Designing a nanobody against glucose-inhibited division protein B

The target was glucose-inhibited division protein B from Actinomycetota, possibly just one domain of it: MRPSLGEVLDQLERSRHLGFLGDGPVGDHAAHALELLGAALRVGGGTVLDLGSGGGVPGLLALLEPAWTRVVLVDRSQRRCAFLRSCVAELGVGDLVDVVVGEAEIVARRDELRERADCVVARSFGPAAATVECAAPLVRVGGLVIVSDPPTGRSWPEDGLTALGLSELEHDGHTKLSIFEKTTPTDERFPRRAGVPARKPLWS

The starting binder was this nanobody: QVQLQESGGGLVQAGGSLRLSCAASGSISSMYVVTWYRQAPGKQREWVATMTFSGITLYASSVEGRFTLSRDNAKNTVYLQMNSLKPEDTAVYYCNLVTRRGEYWGQGTQVTVSS

Here is the predicted structure of the unmutated complex.
Amino acid sequence: MRPSLGEVLDQLERSRHLGFLGDGPVGDHAAHALELLGAALRVGGGTVLDLGSGGGVPGLLALLEPAWTRVVLVDRSQRRCAFLRSCVAELGVGDLVDVVVGEAEIVARRDELRERADCVVARSFGPAAATVECAAPLVRVGGLVIVSDPPTGRSWPEDGLTALGLSELEHDGHTKLSIFEKTTPTDERFPRRAGVPARKPLWS
Amino acid sequence: QVQLQESGGGLVQAGGSLRLSCAASGSISSMYVVTWYRQAPGKQREWVATMTFSGITLYASSVEGRFTLSRDNAKNTVYLQMNSLKPEDTAVYYCNLVTRRGEYWGQGTQVTVSS
């Protein structure tokens, strides 16, 4: 049985109390998450992977939409993943949610995760190029990568995206989201080893 | 091609009510995630309310208890009922629709609440 909005918001309050969510009311975080996940429904549903899930946003909000039949929460922090596992237990959704601890670059090379997700969502967690270098290998051909952008926007050069197997989809510029279709498999050289995408992004 | 049209804005005294409409046209078979934002002059755009694909509603704390989202699927229209309006609610209100085909914005409707 899927949790209510109130039950999910209670977990986000716990998250904020522990310092895993930024400032502001949890309702604002939830609304942004729901917008990101709404854009993600363009893929039709299935498995959504939340890369750099942190305090559970946007990933836990996916539980509110039945079209998402599997949710994968990825974060490098043991402490944040222990929290996420406690959320999964309290919400009673262990059959729907996998929590994966690890560096994005390492997780993206696991056979059971590489090119498996219908959609990968990421809130900004580094340079734009690093984010999509890590996200692209996790999504299947025909799937989507959706990234939350800062107010100043981000650069998405066509040749850089093509190298990762991505193509930018036309999106109204009034939101802070960038949407990419996975058009070809990501070259096996990507993602580069842990830390390299952030230190030496493929583009600025 | 989808177009959104907001309507129902206007001038109202504090304590009054307005009902905003956001009507979708074009080839949408159903509405997905609908969000209302507002923006006062010189301020950043502010989230007001969201209705999910499954009909779950979420409100900003500044409007909770006063504003109510609803929708009429037969008309492809979402409504924002705004009661107990305050001068602080004065803004241009925007409807955002995220569907399986893309994201769409209306042009906005002005709400002005006089003290």

Residues are numbered sequentially along each chain, not by an antibody scheme. Every structure and binding outcome here was computed, and none was measured.

The site centred on a helical stretch of the target from Gly27 to Arg42, flanked by Leu5 and Leu64 on one side and the loop around His174 on the other. In the starting model, the nanobody's Thr35 and Tyr37 hydrogen-bonded to target Glu35, and its Trp47 lay over target Gly27, Asp28 and Ala31. CDR2 covered the target's leucines, while CDR3 reached target Ala39, Arg42 and the loop. Each mutant was built on, and compared with, the best design so far, called the baseline.

Tyr32→Leu, in CDR1, left predicted binding about the same. The tyrosine had no steady contact, whereas the leucine packed against target Leu41 and Arg42. However, the binder's Val98 lost target Ala39 and its Glu103 lost target His171, which may have cancelled the gain. The starting design remained the baseline.

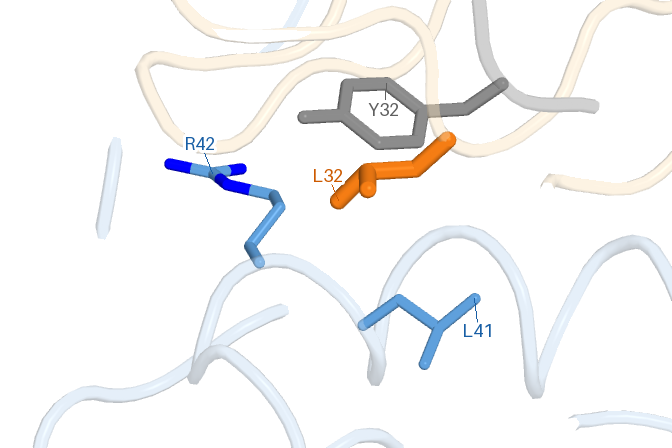
Tyr32→Leu beside target Leu41 and Arg42, with the old side chain in gray, the new one in orange and target residues in blue. Only one of the repeated predictions is pictured each time, with dashes for its possible hydrogen bonds; the text goes by what most predictions agree on, which may be fewer bonds.

Pairing Tyr32→Leu with Val98→Arg in CDR3 was predicted to improve binding greatly. Leu32 again met target Leu41. Where the valine had touched only target Ala39, the arginine lay across Gly38 and Ala39 and formed a salt bridge with Glu170. Since Leu32 alone had changed little, the arginine seems responsible, at least alongside that leucine. Its long stem can cover small helix residues while its charged tip reaches acidic ones. The binder's Glu103 lost target His171 and sat near target Glu170 and Asp172, a potential repulsion. This mutant became the baseline.

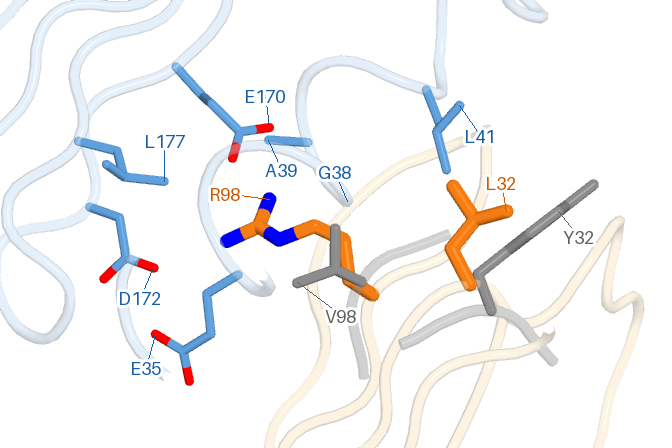
Val98→Arg and Tyr32→Leu with target Gly38, Ala39, Leu41 and Glu170.

With Val33→Ser, Ile56→Asn, Leu58→Ile and Thr99→Pro, predicted binding was much weaker. No reliable pose emerged, so only the old contacts offer clues. In CDR2, Ile56 had packed on target Leu5, and Leu58 on target Ala30 and Ala31, while Val33 and Thr99 had only grazed the helix. A polar asparagine may suit that greasy patch poorly, and proline may distort CDR3, but the four effects could not be separated.

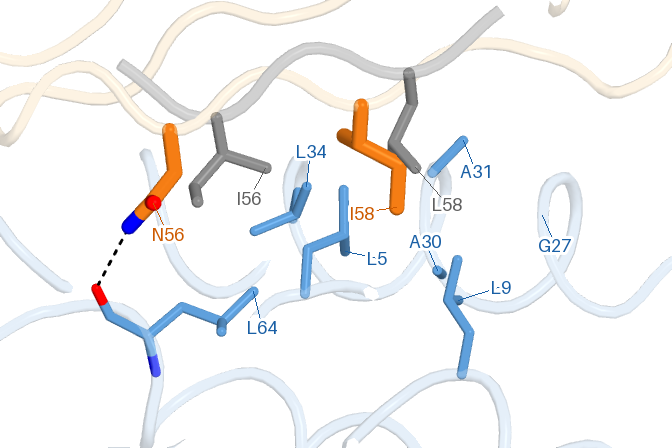
Leu58→Ile and Ile56→Asn near target Leu5, Ala30, Ala31 and Leu64.

Arg98→Gly with Arg100→Tyr was predicted to impair binding severely, and the complex could not be modelled with confidence. Glycine removed the side chain that had covered target Gly38 and Ala39 and paired with Glu170. Arg100 had hydrogen-bonded to the backbone of target Leu41. Either loss could have mattered.

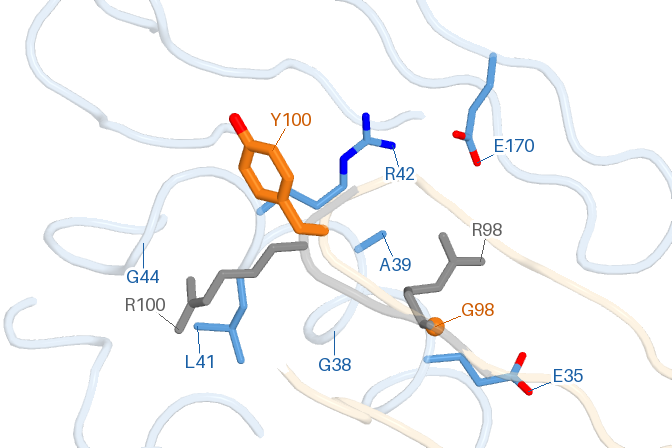
Arg98→Gly and Arg100→Tyr, laid onto the baseline's pose, with target Gly38, Ala39, Leu41 and Glu170.

The CDR2 substitutions Thr52→Tyr and Leu58→Tyr made predicted binding far weaker. Thr52 had rested on target Leu34, and Leu58 on target Ala30 and Ala31. The mutant found no convincing placement, perhaps because two aromatic rings could not fit so close to the helix.

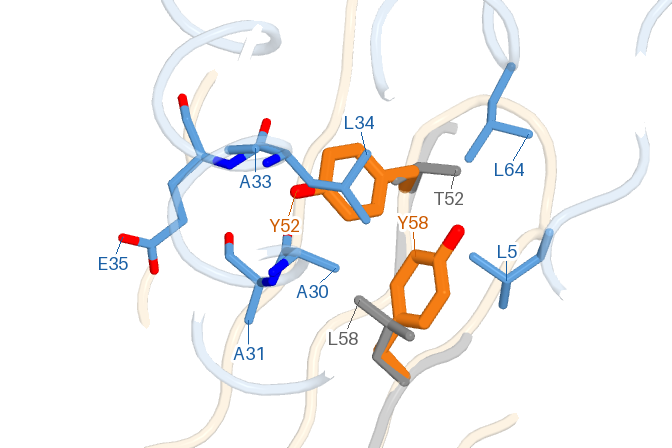
Leu58→Tyr and Thr52→Tyr, laid onto the baseline's pose, with target Ala30, Ala31 and Leu34.

Val33→Leu, in CDR1, made predicted binding much stronger. The valine had only brushed target Leu34 and Gly38, but the leucine packed against both. A glycine leaves a hollow on a helix surface, and the extra reach probably filled it. Nearby, Leu32 gained target Arg42, Phe53 gained target Glu65, and Ser54 hydrogen-bonded to the backbone of target Leu64. This mutant took over as the baseline.

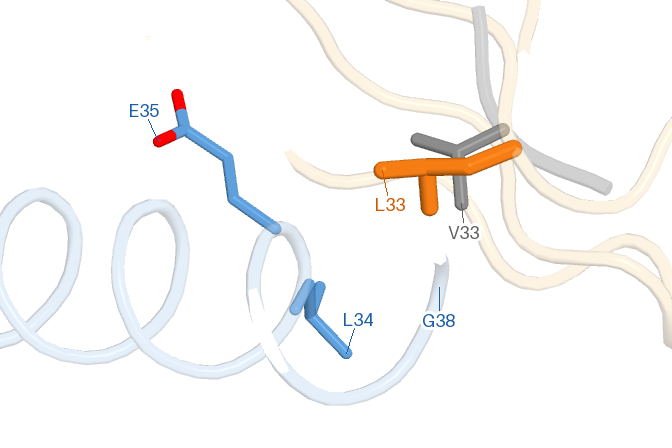
Val33→Leu with target Leu34, Glu35 and Gly38.

Together, Ser54→Ala, Ile56→Trp, Arg100→Phe and Arg101→Lys were predicted to impair binding greatly. Ser54 had hydrogen-bonded to target Leu64 and Glu65, Ile56 had packed on target Leu5 and Leu64, and Arg100 had bonded to the backbone of target Leu41. Arg101 had hardly made contact. Lost hydrogen bonds and added bulk were both plausible causes, but there was no trustworthy pose to distinguish them.

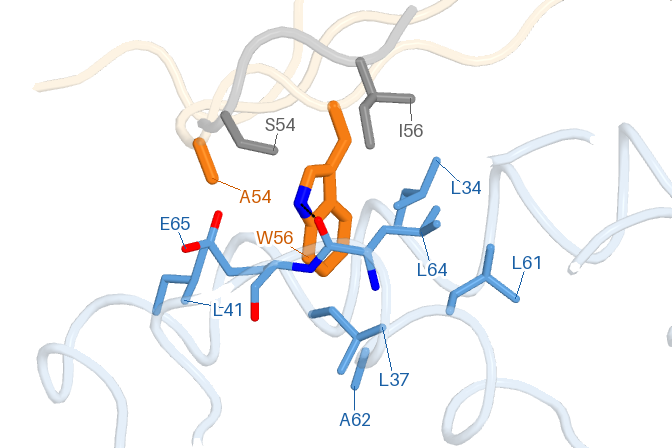
Ile56→Trp and Ser54→Ala near target Leu34, Leu64 and Glu65.

Predicted binding was essentially unchanged by Phe53→Met in CDR2. Methionine kept the ring's contact with target Leu41 but not with Glu65, and Ser54 lost its bond to the backbone of target Leu64. Neither the ring nor that bond appeared essential. The baseline stayed as it was.

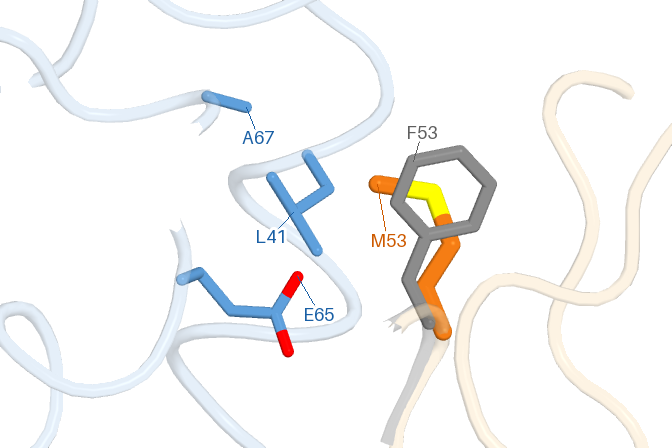
Phe53→Met with target Leu41, Glu65 and Ala67.

Leu33→Val, Phe53→Arg, Gly55→Asp and Glu103→Ser together made no appreciable difference to predicted binding. Arg53 still packed on target Leu41 and now formed a salt bridge with Glu65. Ser103 hydrogen-bonded to target Asp172, where the glutamate had packed on Thr175. Position 55 made no steady contact either way. Meanwhile, Val33 drew back from target Leu34 and Gly38, and Ser54 lost its backbone hydrogen bonds. Given the earlier value of Leu33, the other substitutions may have offset its removal. The mutant was not carried forward.

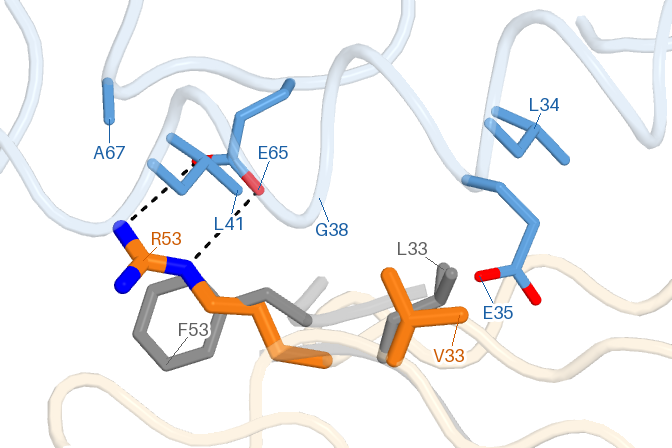
Phe53→Arg and Leu33→Val with target Leu34, Gly38, Leu41 and Glu65.

For Leu32→Met, Arg98→Phe, Thr99→Val and Arg101→Glu, predicted binding was far weaker. Met32 scarcely reached target Leu41, whereas the leucine had packed on Leu41 and Arg42. Phe98 still covered target Gly38 and Ala39, positions 99 and 101 stayed peripheral, and Thr52 gained a hydrogen bond to target Glu65. These contacts explain little of so large a drop, though making CDR3 less positive near an acidic loop may have contributed.

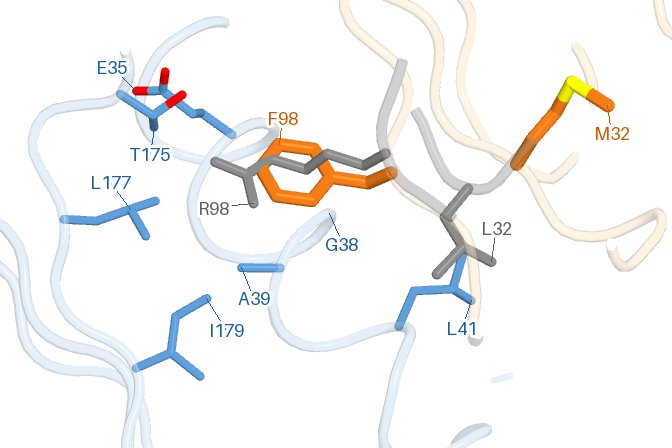
Arg98→Phe and Leu32→Met with target Gly38, Ala39, Leu41 and Leu177.

The combination of Ile56→Val, Arg98→Tyr, Thr99→Ile and Gly102→Leu was predicted to impair binding sharply. Its placement was too uncertain to yield contacts. It had shortened the side chain touching target Leu5 and Leu64 and replaced the arginine over target Gly38 and Ala39. Thr99 and Gly102 had only skimmed target Arg42, although replacing a glycine can restrict a loop's shape.

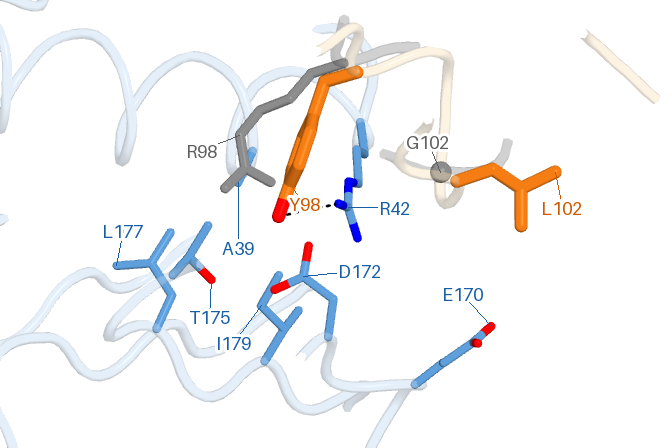
Arg98→Tyr and Gly102→Leu near target Ala39, Arg42, Glu170 and Asp172.

Ile56→Tyr with Thr99→Ser gave weaker predicted binding. Tyrosine kept the isoleucine's contacts with target Leu5 and Leu64, and serine, like threonine, just grazed target Arg42. However, Phe53 lost target Glu65 and Ser54 lost the backbone of target Leu64. The ring may have nudged CDR2 outward, but those same losses had been tolerated with Met53, so they are an incomplete explanation.

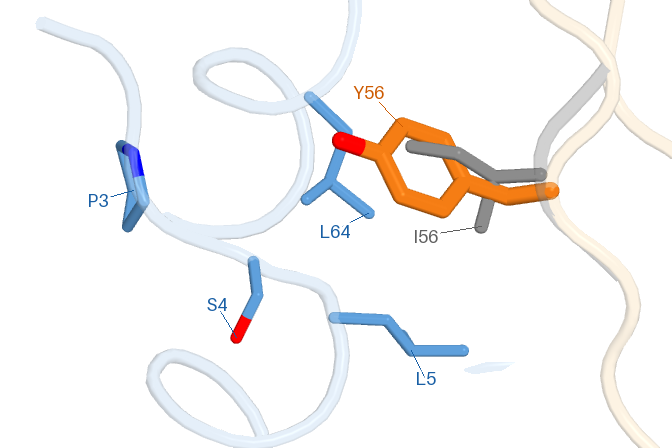
Ile56→Tyr with target Pro3, Ser4, Leu5 and Leu64.

Leu32→Ile and Ile56→Val were together predicted to impair binding greatly. Ile32 kept target Leu41 but traded Arg42 for Gly38. Val56 kept target Leu5 and lost Leu64, while Phe53 and Ser54 lost contacts around target Leu64 and Glu65. Small changes in branching and length apparently loosened the fit, though neither substitution was tested alone.

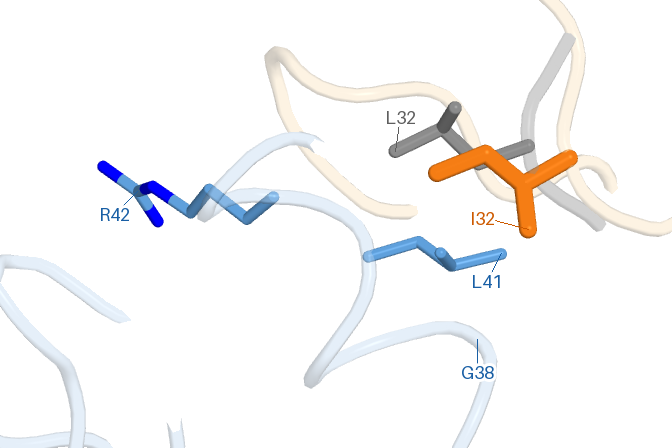
Leu32→Ile with target Gly38, Leu41 and Arg42.

Phe53→Arg, Gly55→Asp, Ile56→Leu and Glu103→Ser were predicted to improve binding. Arg53 exchanged the ring's packing for a salt bridge with target Glu65, Asp55 had no steady partner, and Leu56 kept target Leu64 but not Leu5. Ser103 left target Thr175 to pack on and hydrogen-bond with Asp172, removing a negative charge beside that acidic loop. The framework also engaged further, with Arg45 bonding to the backbone of target His174 and Trp105 packing on target Asp172 and Thr175. Ser54 lost its hydrogen bonds. Three of these substitutions had broken even alongside Val33, so retaining Leu33 probably helped, although Leu56 also differed. This became the baseline.

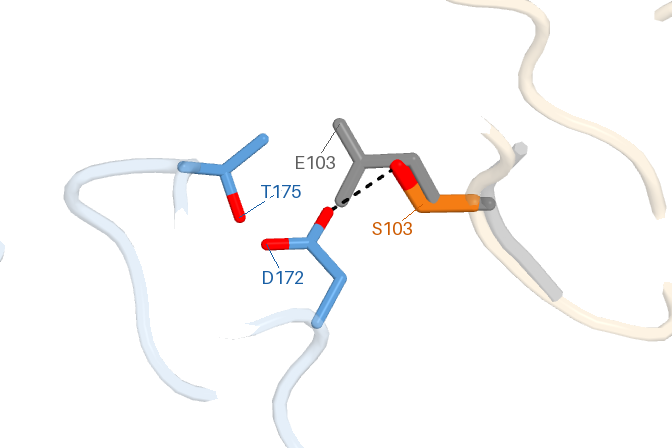
Glu103→Ser with target Asp172 and Thr175.

With Arg53→Trp and Arg98→Trp, predicted binding was much weaker. Trp53 hardly touched target Glu65, and the salt bridge was gone. Trp98 lost target Gly38 but spread over Ala39, Arg42, Asp172 and Ile179, while Trp105 lost target Asp172. Leu33 regained target Gly38 and Ser103 bonded to target Glu170, yet the added contacts did not compensate, perhaps because two positive charges had been removed near acidic residues.

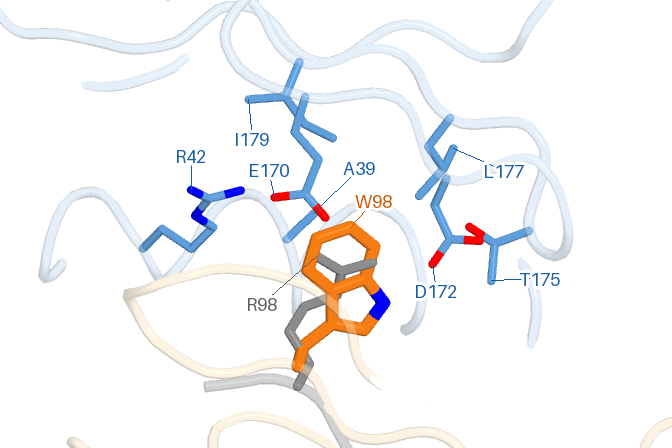
Arg98→Trp with target Ala39, Arg42, Asp172 and Ile179.

The best design overall carried Tyr32→Leu, Val33→Leu, Phe53→Arg, Gly55→Asp, Ile56→Leu, Val98→Arg and Glu103→Ser. Its interface was modelled confidently, and its predicted binding was far stronger than at the start.

Its sequence was: QVQLQESGGGLVQAGGSLRLSCAASGSISSMLLVTWYRQAPGKQREWVATMTRSDLTLYASSVEGRFTLSRDNAKNTVYLQMNSLKPEDTAVYYCNLRTRRGSYWGQGTQVTVSS

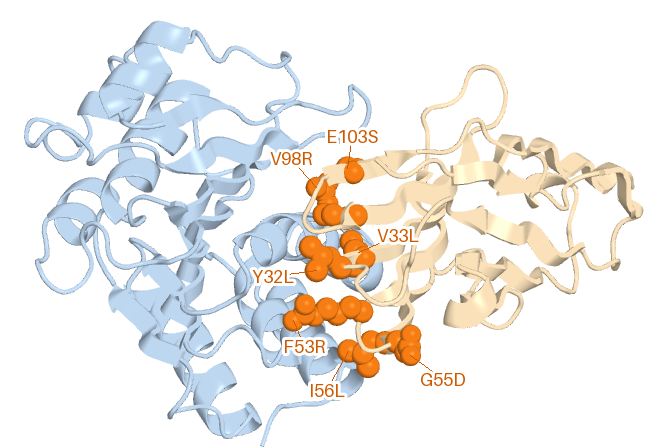
The final complex, with the target in pale blue, the binder in pale orange and side chains that differ from the start as orange spheres.

For this target, the predictions favor aliphatic side chains fitted closely to the helix and its neighbouring leucines, with complementary polar groups at the edges. The best-supported choices are leucine at binder position 33, against target Leu34, and arginine at 98, across target Gly38 and Ala39. Leu32, Thr52, Leu56 and Leu58 complete that surface against target Leu41, Leu34, Leu64 and Ala30/Ala31, respectively. Arg53 opposite target Glu65 and a small, neutral Ser103 at target Asp172 were favored as part of a group. Framework Tyr37, Trp47 and Trp105 held target Glu35, the start of the helix and the His174 loop, but were never varied. The predictions argue against aromatic residues at 52, 56, 58, 98 and 100, a shorter or polar side chain at 56, and loss of the positive charge at 98, though all of those warnings come from mutants with several substitutions.